The target is a DNA-binding transcriptional regulator of the ArsR family from Pseudomonadota.

Target sequence: MIMEPAALDRIFHALSDRSRRGMVDRLGRGPASVMELAKPLSMTLPTVMKHLSVLESSGLVLSEKAGRVRTYHLQQEALGHLDRWISERNRQS

Starting binder, a nanobody numbered sequentially along its chain: QLQLVESGGGLVQAGGSMRLSCAASRNINVYAMGWHRQAPGKQRELVAKIVVQSTRYADSVKGRFTISRDNTKNTVYLQMNSLKVEDTAVYYCAAHDPDDDADYWGQGTQVTVSS

Computed backbone of the complex, before any changes:
């Protein structure tokens, strides 16, 4: 699948922040709610929600609501697109 | 404010295919779009979700269903192949606005799979 330029821009923007990379690291170990992400990062819930909005808008995470709880999942396919883009630039063909 | 209208449902024989469409009243580029279904007497369940080009599927439909979107038409599709009687349900289009943490739902379209 070919990544649209605007979609790749959103992924790079989402990963340009240390806190958002920390959230991606945590989500790599399994799904999490806003509260589960906020507690270990020592961040307020509104701040975590703002970061999650940027991550979800990039396609790096998706969320599901069950009752009152929204759970976020890392989308490793989106990271795969980034990895392929980098790998193609590293080739000297 | 965002309105979602599903279409394309109906009766289909087991093993057959069907494509559902969901027309949105506004640009859907930034929304997490998805399909859910509810069979009689059961709880509504996630079928498929898409944000940008990232997709997620329920285990029961992986390999058989494909979600896609056409942002120029503000439309989301669900291609359903190798249909089973168990896929019989009302299918709902859903949207999540990450910025506002708001969810929107369509009215649903009936899919009936006969043996």
């Amino acid at each position: 699948m070919i990544m649209e330029p605007a979609a790749l821009d959103r992924i790079f923007h989402a990963l340009s922040d240390r806190s958002r990379r920390g959230m991606v690291d945590r989500l790599g170990r399994g799904p999490a709610s806003v509260m589960e992400l906020a507690k270990p990062l020592s961040m307020t819930l509104p701040t975590v929600m703002k970061h999650l909005s940027v991550l979800e808008s990039s396609g790096l995470v998706l969320s599901e609501k069950a009752g009152r709880v929204r759970t976020y999942h890392l989308q490793q396919e989106a990271l795969g697109h980034l990895d392929r883009w980098i790998s193609e630039r590293n080739r000297q063909s | 404010q965002l309105q979602l209208v599903e279409s394309g449902g109906g009766l289909v024989q087991a093993g057959g295919s069907m494509r559902l469409s969901c027309a949105a009243s506004r640009n859907i580029n930034v929304y997490a779009m998805g399909w859910h279904r509810q069979a009689p007497g059961k709880q509504r369940e996630l079928v498929a979700k898409i944000v940008v080009q990232s997709t997620r599927y329920a285990d029961s439909v992986k390999g058989r269903f494909t979600i896609s979107r056409d942002n120029t038409k503000n439309t989301v599709y669900l291609q359903m192949n190798s249909l089973k009687v168990e896929d019989t349900a009302v299918y709902y289009c859903a949207a999540h606005d990450p910025d506002d943490d708001a969810d929107y739902w369509g009215q649903g379209t009936q899919v009936t799979v006969s043996s």

All structures and outcomes here are computed predictions; none comes from an experiment.

## Step 1

Problem: The binder's Gln53 (CDR2) grazes the target's N-terminus, while its His96 (CDR3) hydrogen-bonds to target Glu56 and Arg70 and rests against that arginine. What does Q53W+H96N do?

Solution: Predicted binding is reduced, and the start remains the running best. No reliable pose emerges. Asparagine may be too short to replace histidine, but either mutation could be responsible.

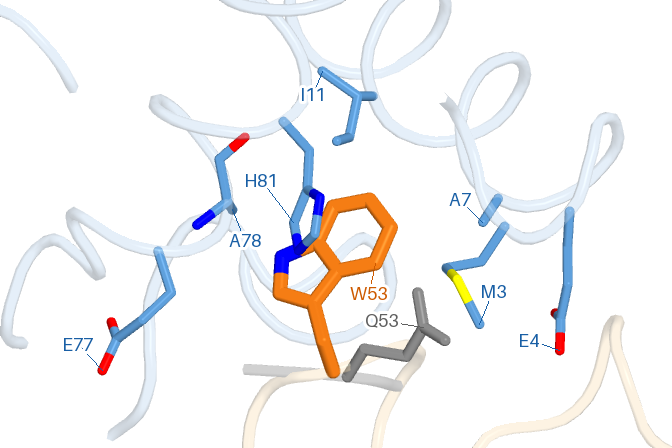
Q53W near target Met3, Glu4 and Ala7, with the old side chain gray, the new one orange and target residues blue. Here and below, any dashes link polar atoms that lie close in one sampled model; some don't hold up in repeat predictions, and the text doesn't count them.

## Step 2

Problem: In CDR1, Ala32 only brushes target Glu56. How does A32S compare?

Solution: Predicted binding is essentially unchanged, so alanine stays. Serine just reaches target Glu56 and Leu62, probably too lightly to matter.

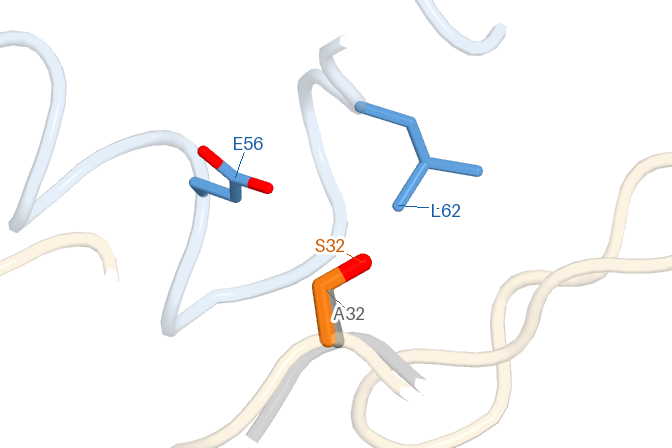
A32S beside target Glu56 and Leu62.

## Step 3

Problem: H96R alone replaces the CDR3 histidine bonded to target Glu56 and Arg70. What follows?

Solution: A predicted loss, so histidine stays. The variant's placement is uncertain, but a longer, positive side chain may be repelled by target Arg70.

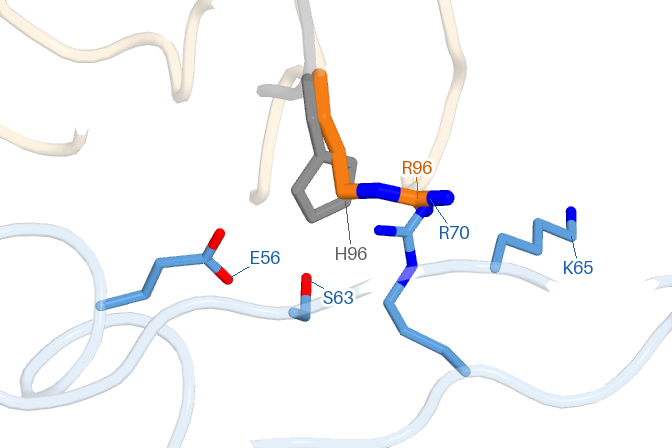
H96R overlaid on the earlier pose, with target Glu56, Lys65 and Arg70.

## Step 4

Problem: H96Q offers the same target pair a neutral amide. How does it fare?

Solution: The variant is predicted to bind more weakly and is dropped. It has no dependable pose, though the loss suggests that hydrogen-bonding ability without histidine's shape is insufficient.

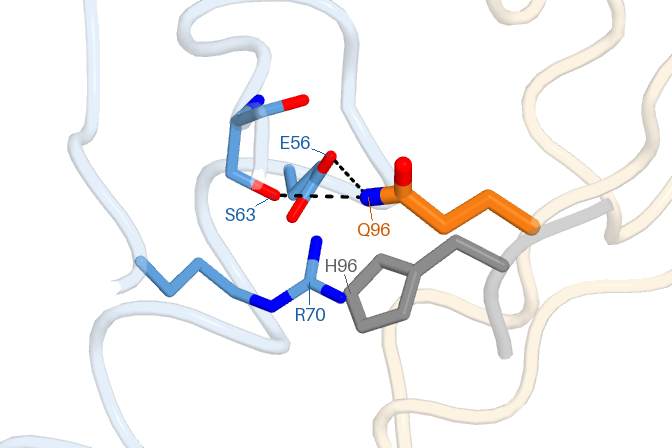
H96Q among target Glu56, Ser63 and Arg70.

## Step 5

Problem: In CDR2, Val52 lies against target Ala7, and Arg56 contacts and hydrogen-bonds to target His73. What does V52N+R56Y do?

Solution: The pair is predicted to boost binding and gives the new running best. The pose shifts, setting Tyr56 against target Leu62 while Asn52 skims target Arg10 and Ser57. Binder Lys49 gains a salt bridge to target Glu56, which loses its hydrogen bond to binder His96. An aromatic ring covering leucine plausibly helps, but neither mutation is tested alone.

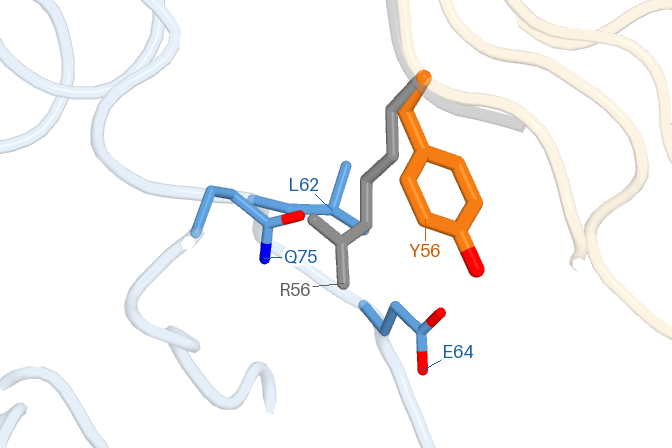
R56Y with target Leu62, Glu64 and Gln75, the old binder overlaid on the new pose.

## Step 6

Problem: Val51 (CDR2) now sits against target Glu56 and Ser57, and Asp101 (CDR3) forms a salt bridge with target Arg70. What comes of V51I+D101A?

Solution: A large predicted gain, and both mutations are kept. Ile51 retains valine's neighbours, while Ala101 gives up the bridge. In another shift of pose, binder Lys49 trades target Glu56 for Glu64, binder His36 hydrogen-bonds to that same Glu64, and binder Asn52 bonds to the backbone of target Ala7. Isoleucine may fill the space better, or removing aspartate may free the binder to settle differently.

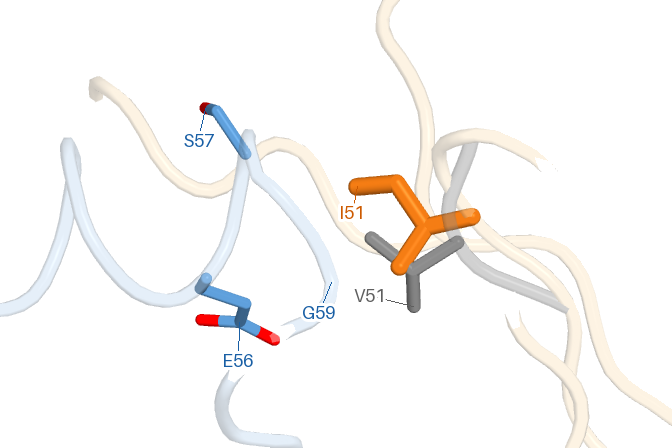
V51I with target Glu56, Ser57 and Gly59, the old binder overlaid on the new pose.

## Step 7

Problem: Within CDR2, Ile51 leans on target Glu56 and Ser57, whereas Ser54 grazes target Gly59, Glu77, Ala78 and His81. What about I51G+S54N?

Solution: Predicted binding is greatly reduced, and neither mutation is kept. No clear pose results. Glycine probably sacrifices packing and loosens the loop, although asparagine could also crowd the interface.

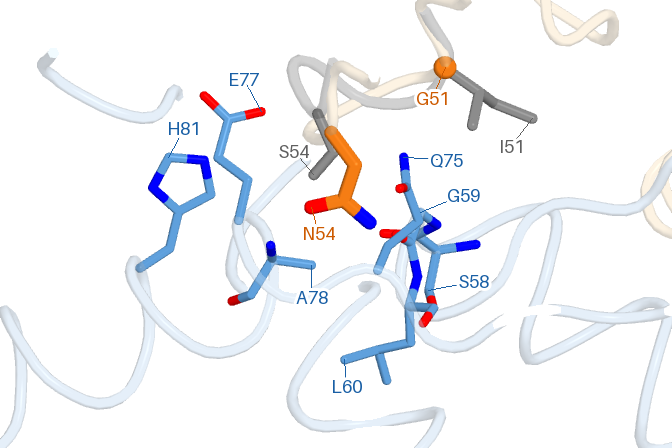
I51G+S54N on the earlier pose, near target Gly59, Glu77 and His81.

## Step 8

Problem: Asp99 in CDR3 hydrogen-bonds to target Ser53. D99E keeps the charge and lengthens the side chain. What happens?

Solution: The variant is predicted to bind more tightly and becomes the running best. Glu99 scarcely reaches target Ser53, which also loses a hydrogen bond to the backbone of binder Pro98. These contacts do not explain the gain.

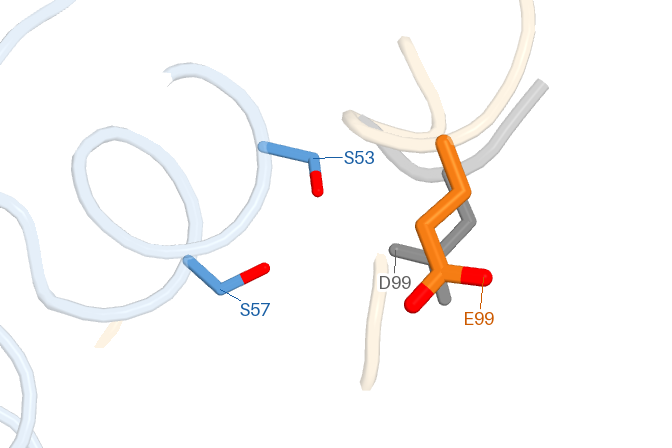
D99E beside target Ser53 and Ser57.

## Step 9

Problem: In CDR2, Ser54 lightly meets the target around Glu77 and His81, and Tyr56 covers target Leu62. How does S54K+Y56W fare?

Solution: It is predicted to diminish binding sharply and is set aside. Its contacts cannot be assigned, but either larger side chain might overfill the space.

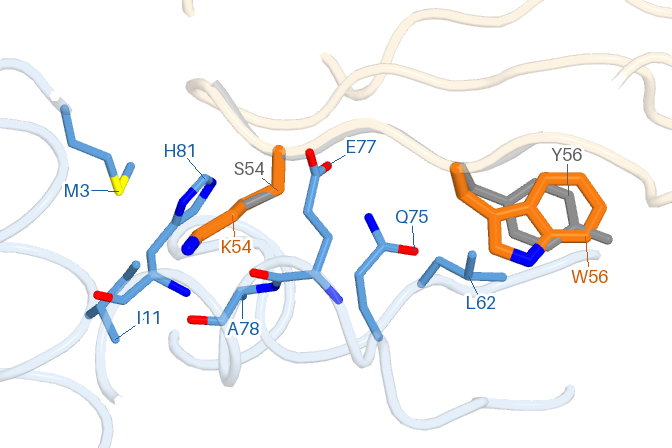
S54K+Y56W on the earlier pose, with target Leu62, Glu77 and His81.

## Step 10

Problem: CDR3 holds target Arg70 through packing and a hydrogen bond from His96 and a salt bridge from Asp103. What does H96Y+D103E do?

Solution: The predicted loss is large, so the running best stands. The pose is unresolved. A ring and a negative charge remain, suggesting that precise geometry matters around this arginine.

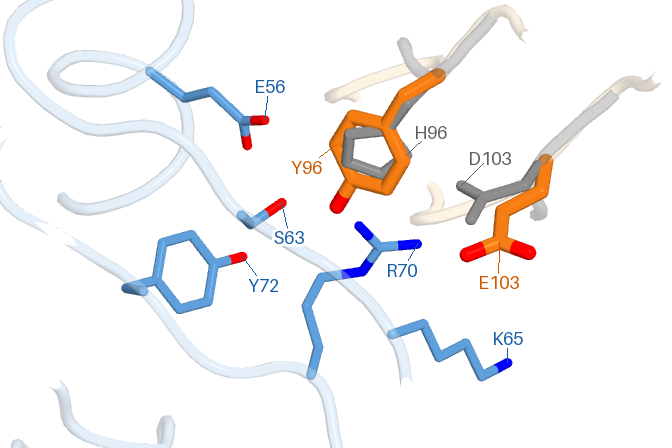
H96Y+D103E on the earlier pose, near target Lys65, Arg70 and Tyr72.

## Step 11

Problem: Also in CDR3, Pro98 rests on the target helix at Ser53 and Glu56, while His96 engages target Arg70. What follows from H96F+P98Y?

Solution: Much weaker predicted binding rules the pair out. No trustworthy pose is found. Phenylalanine cannot make histidine's hydrogen bond, and losing proline may relax the loop; either could contribute.

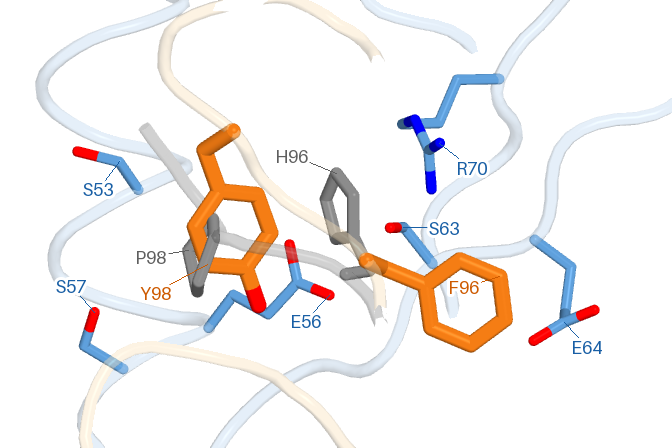
H96F+P98Y on the earlier pose, with target Ser53, Glu56 and Arg70.

## Step 12

Problem: Thr55 (CDR2) hydrogen-bonds to target Glu77 through both backbone and side chain, and binder His96 bonds to target Arg70. How does T55N+H96D compare?

Solution: Predicted binding falls steeply, and both mutations are dropped. The binding geometry is uncertain. Aspartate could attract arginine but lacks the ring's packing surface, and asparagine may disturb the bonds to Glu77.

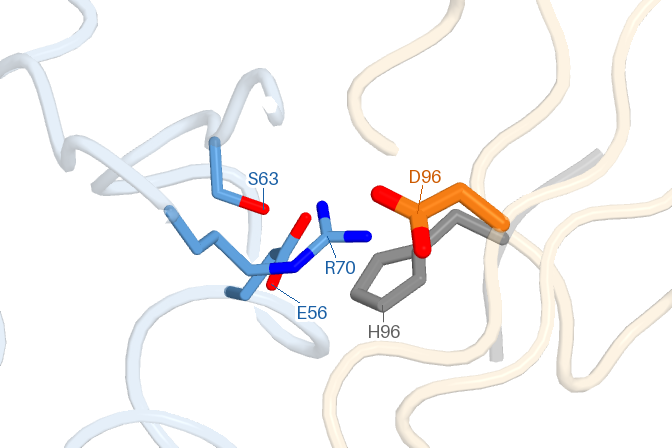
H96D on the earlier pose, among target Glu56, Ser63 and Arg70.

## Step 13

Problem: Lys49 (CDR2) hydrogen-bonds to the backbone of target Ser63 and forms a salt bridge with neighbouring Glu64. What does K49N do?

Solution: This mutation alone brings a large predicted loss, so lysine stays. No firm pose emerges, but short, neutral asparagine presumably lacks the reach and charge to hold this target strand.

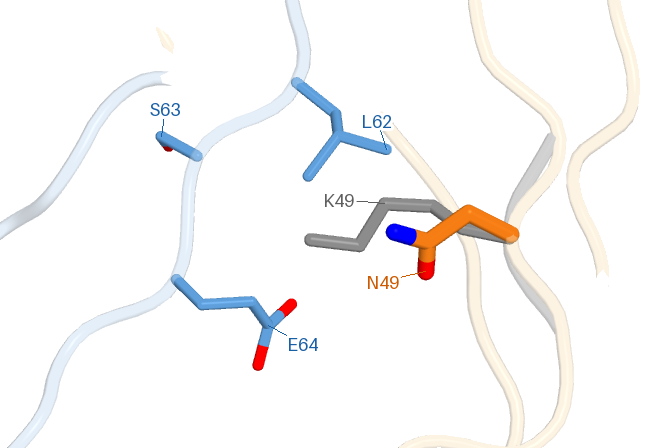
K49N on the earlier pose, beside target Leu62, Ser63 and Glu64.

## Step 14

Problem: P98R+D103Y replaces the CDR3 proline lying on target Ser53 and Glu56 and the aspartate paired with target Arg70. What is the effect?

Solution: The variant is predicted to bind far more weakly and is discarded. It cannot be placed reliably. Losing the salt bridge, proline's rigidity or both may be responsible.

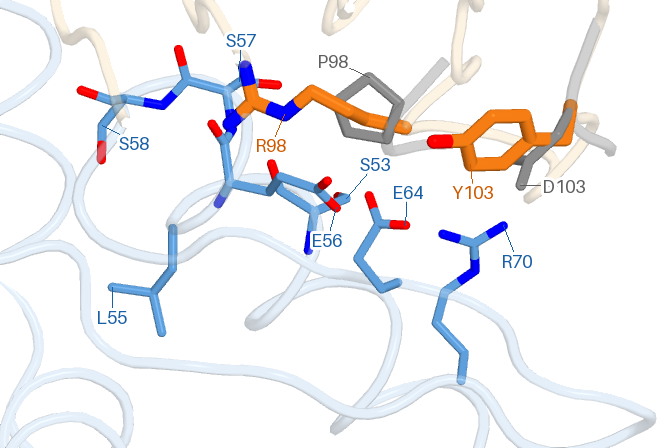
P98R+D103Y on the earlier pose, with target Ser53, Glu56 and Arg70.

## Step 15

Problem: Asn52 (CDR2) now nestles among target Ala7, Arg10 and Ser58, hydrogen-bonding to the arginine and to the others' backbones. Binder Pro98 still meets target Ser53 and Glu56. What about N52V+P98G?

Solution: Predicted binding is greatly reduced, leaving the running best in place. The pose is doubtful. Valine, the starting residue, cannot form side-chain hydrogen bonds, and glycine may make CDR3 too flexible.

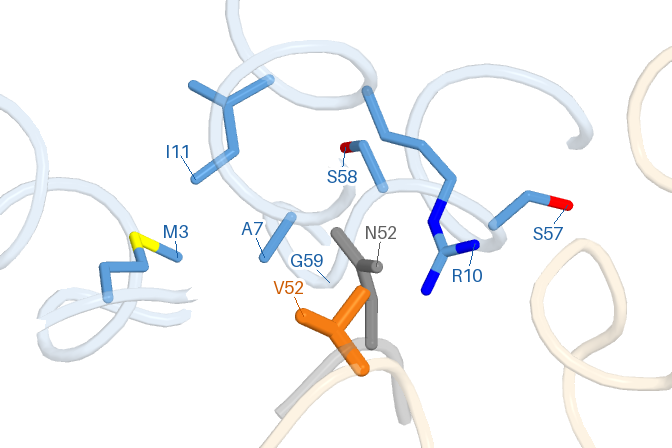
N52V among target Ala7, Arg10 and Ser58.

## Step 16

Problem: In CDR2, Asn52 bonds to target Ala7, Arg10 and Ser58, and Tyr56 lies over target Leu62. How does N52E+Y56F fare?

Solution: It gives a large predicted loss and is not kept. New contacts are uncertain. Glutamate may be too long for asparagine's niche despite the nearby arginine, though tyrosine's hydroxyl could matter too.

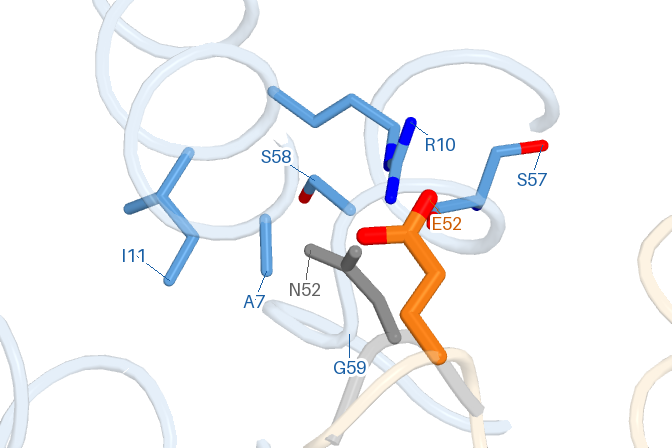
N52E on the earlier pose, near target Ala7, Arg10 and Ser58.

## Step 17

Problem: K49H+N52S alters the CDR2 lysine holding target Ser63 and Glu64 and the asparagine holding target Ala7, Arg10 and Ser58. What results?

Solution: The pair is predicted to diminish binding severely and is dropped. No convincing pose appears; both shorter side chains may fail to reach the old partners.

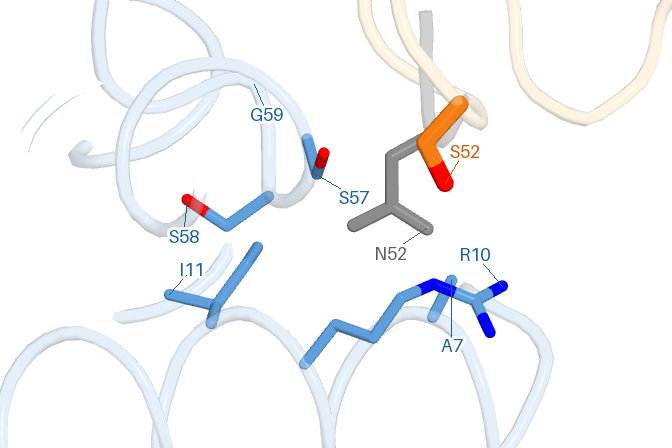
N52S on the earlier pose, with target Ala7, Arg10 and Ser58.

## Step 18

Problem: H96D+P98A removes the CDR3 rings that meet target Arg70 and the helix at target Ser53 and Glu56. How does it compare?

Solution: Predicted binding is far weaker, so the running best stands. Without a dependable pose, lost packing at either position is only a plausible cause.

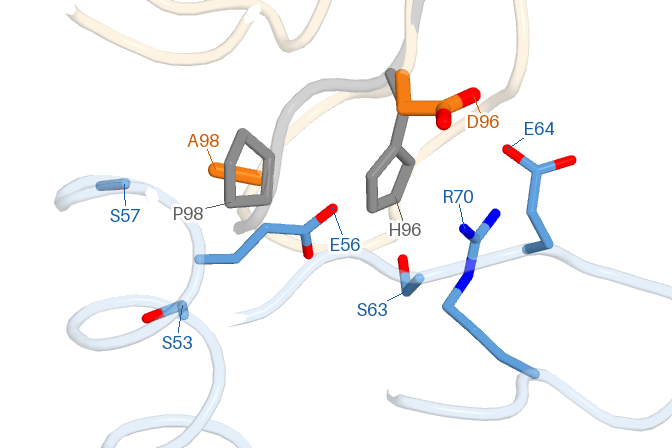
H96D+P98A on the earlier pose, near target Ser53, Glu56 and Arg70.

## The overall best and what the target favors

The overall best carries V51I+V52N+R56Y+D99E+D101A. It is predicted to bind far more tightly than the start, with a confidently modelled interface.

Final sequence: QLQLVESGGGLVQAGGSMRLSCAASRNINVYAMGWHRQAPGKQRELVAKIINQSTYYADSVKGRFTISRDNTKNTVYLQMNSLKVEDTAVYYCAAHDPEDAADYWGQGTQVTVSS

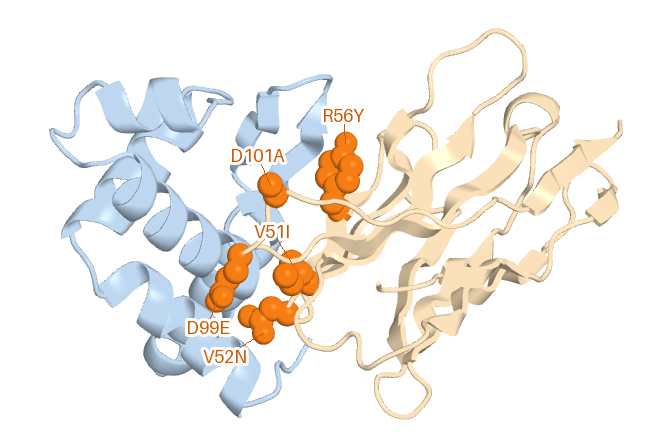
The final complex, with the target pale blue, the binder pale orange and side chains that differ from the start as orange spheres.

Along the target's Leu62 to Glu64 strand, the predictions favor a long, positive Lys49, supported by framework His36 and Leu46 and aromatic Tyr56. Target Arg70 is met by the binder's compact, hydrogen-bonding His96 and acidic Asp103. Against the target's helices, the favored binder offers hydrophobic Ile51, rigid Pro98 and polar Asn52, Gln53 and Thr55. Glutamate is preferred to aspartate at binder position 99, for unclear reasons.

The clearest changes to avoid are replacements of binder Lys49 or His96, where single mutations reduce predicted binding. Paired mutations also caution against glycine at 51, extra bulk at 54 and 56, and replacing Asn52, Pro98 or Asp103, although their individual effects remain unresolved.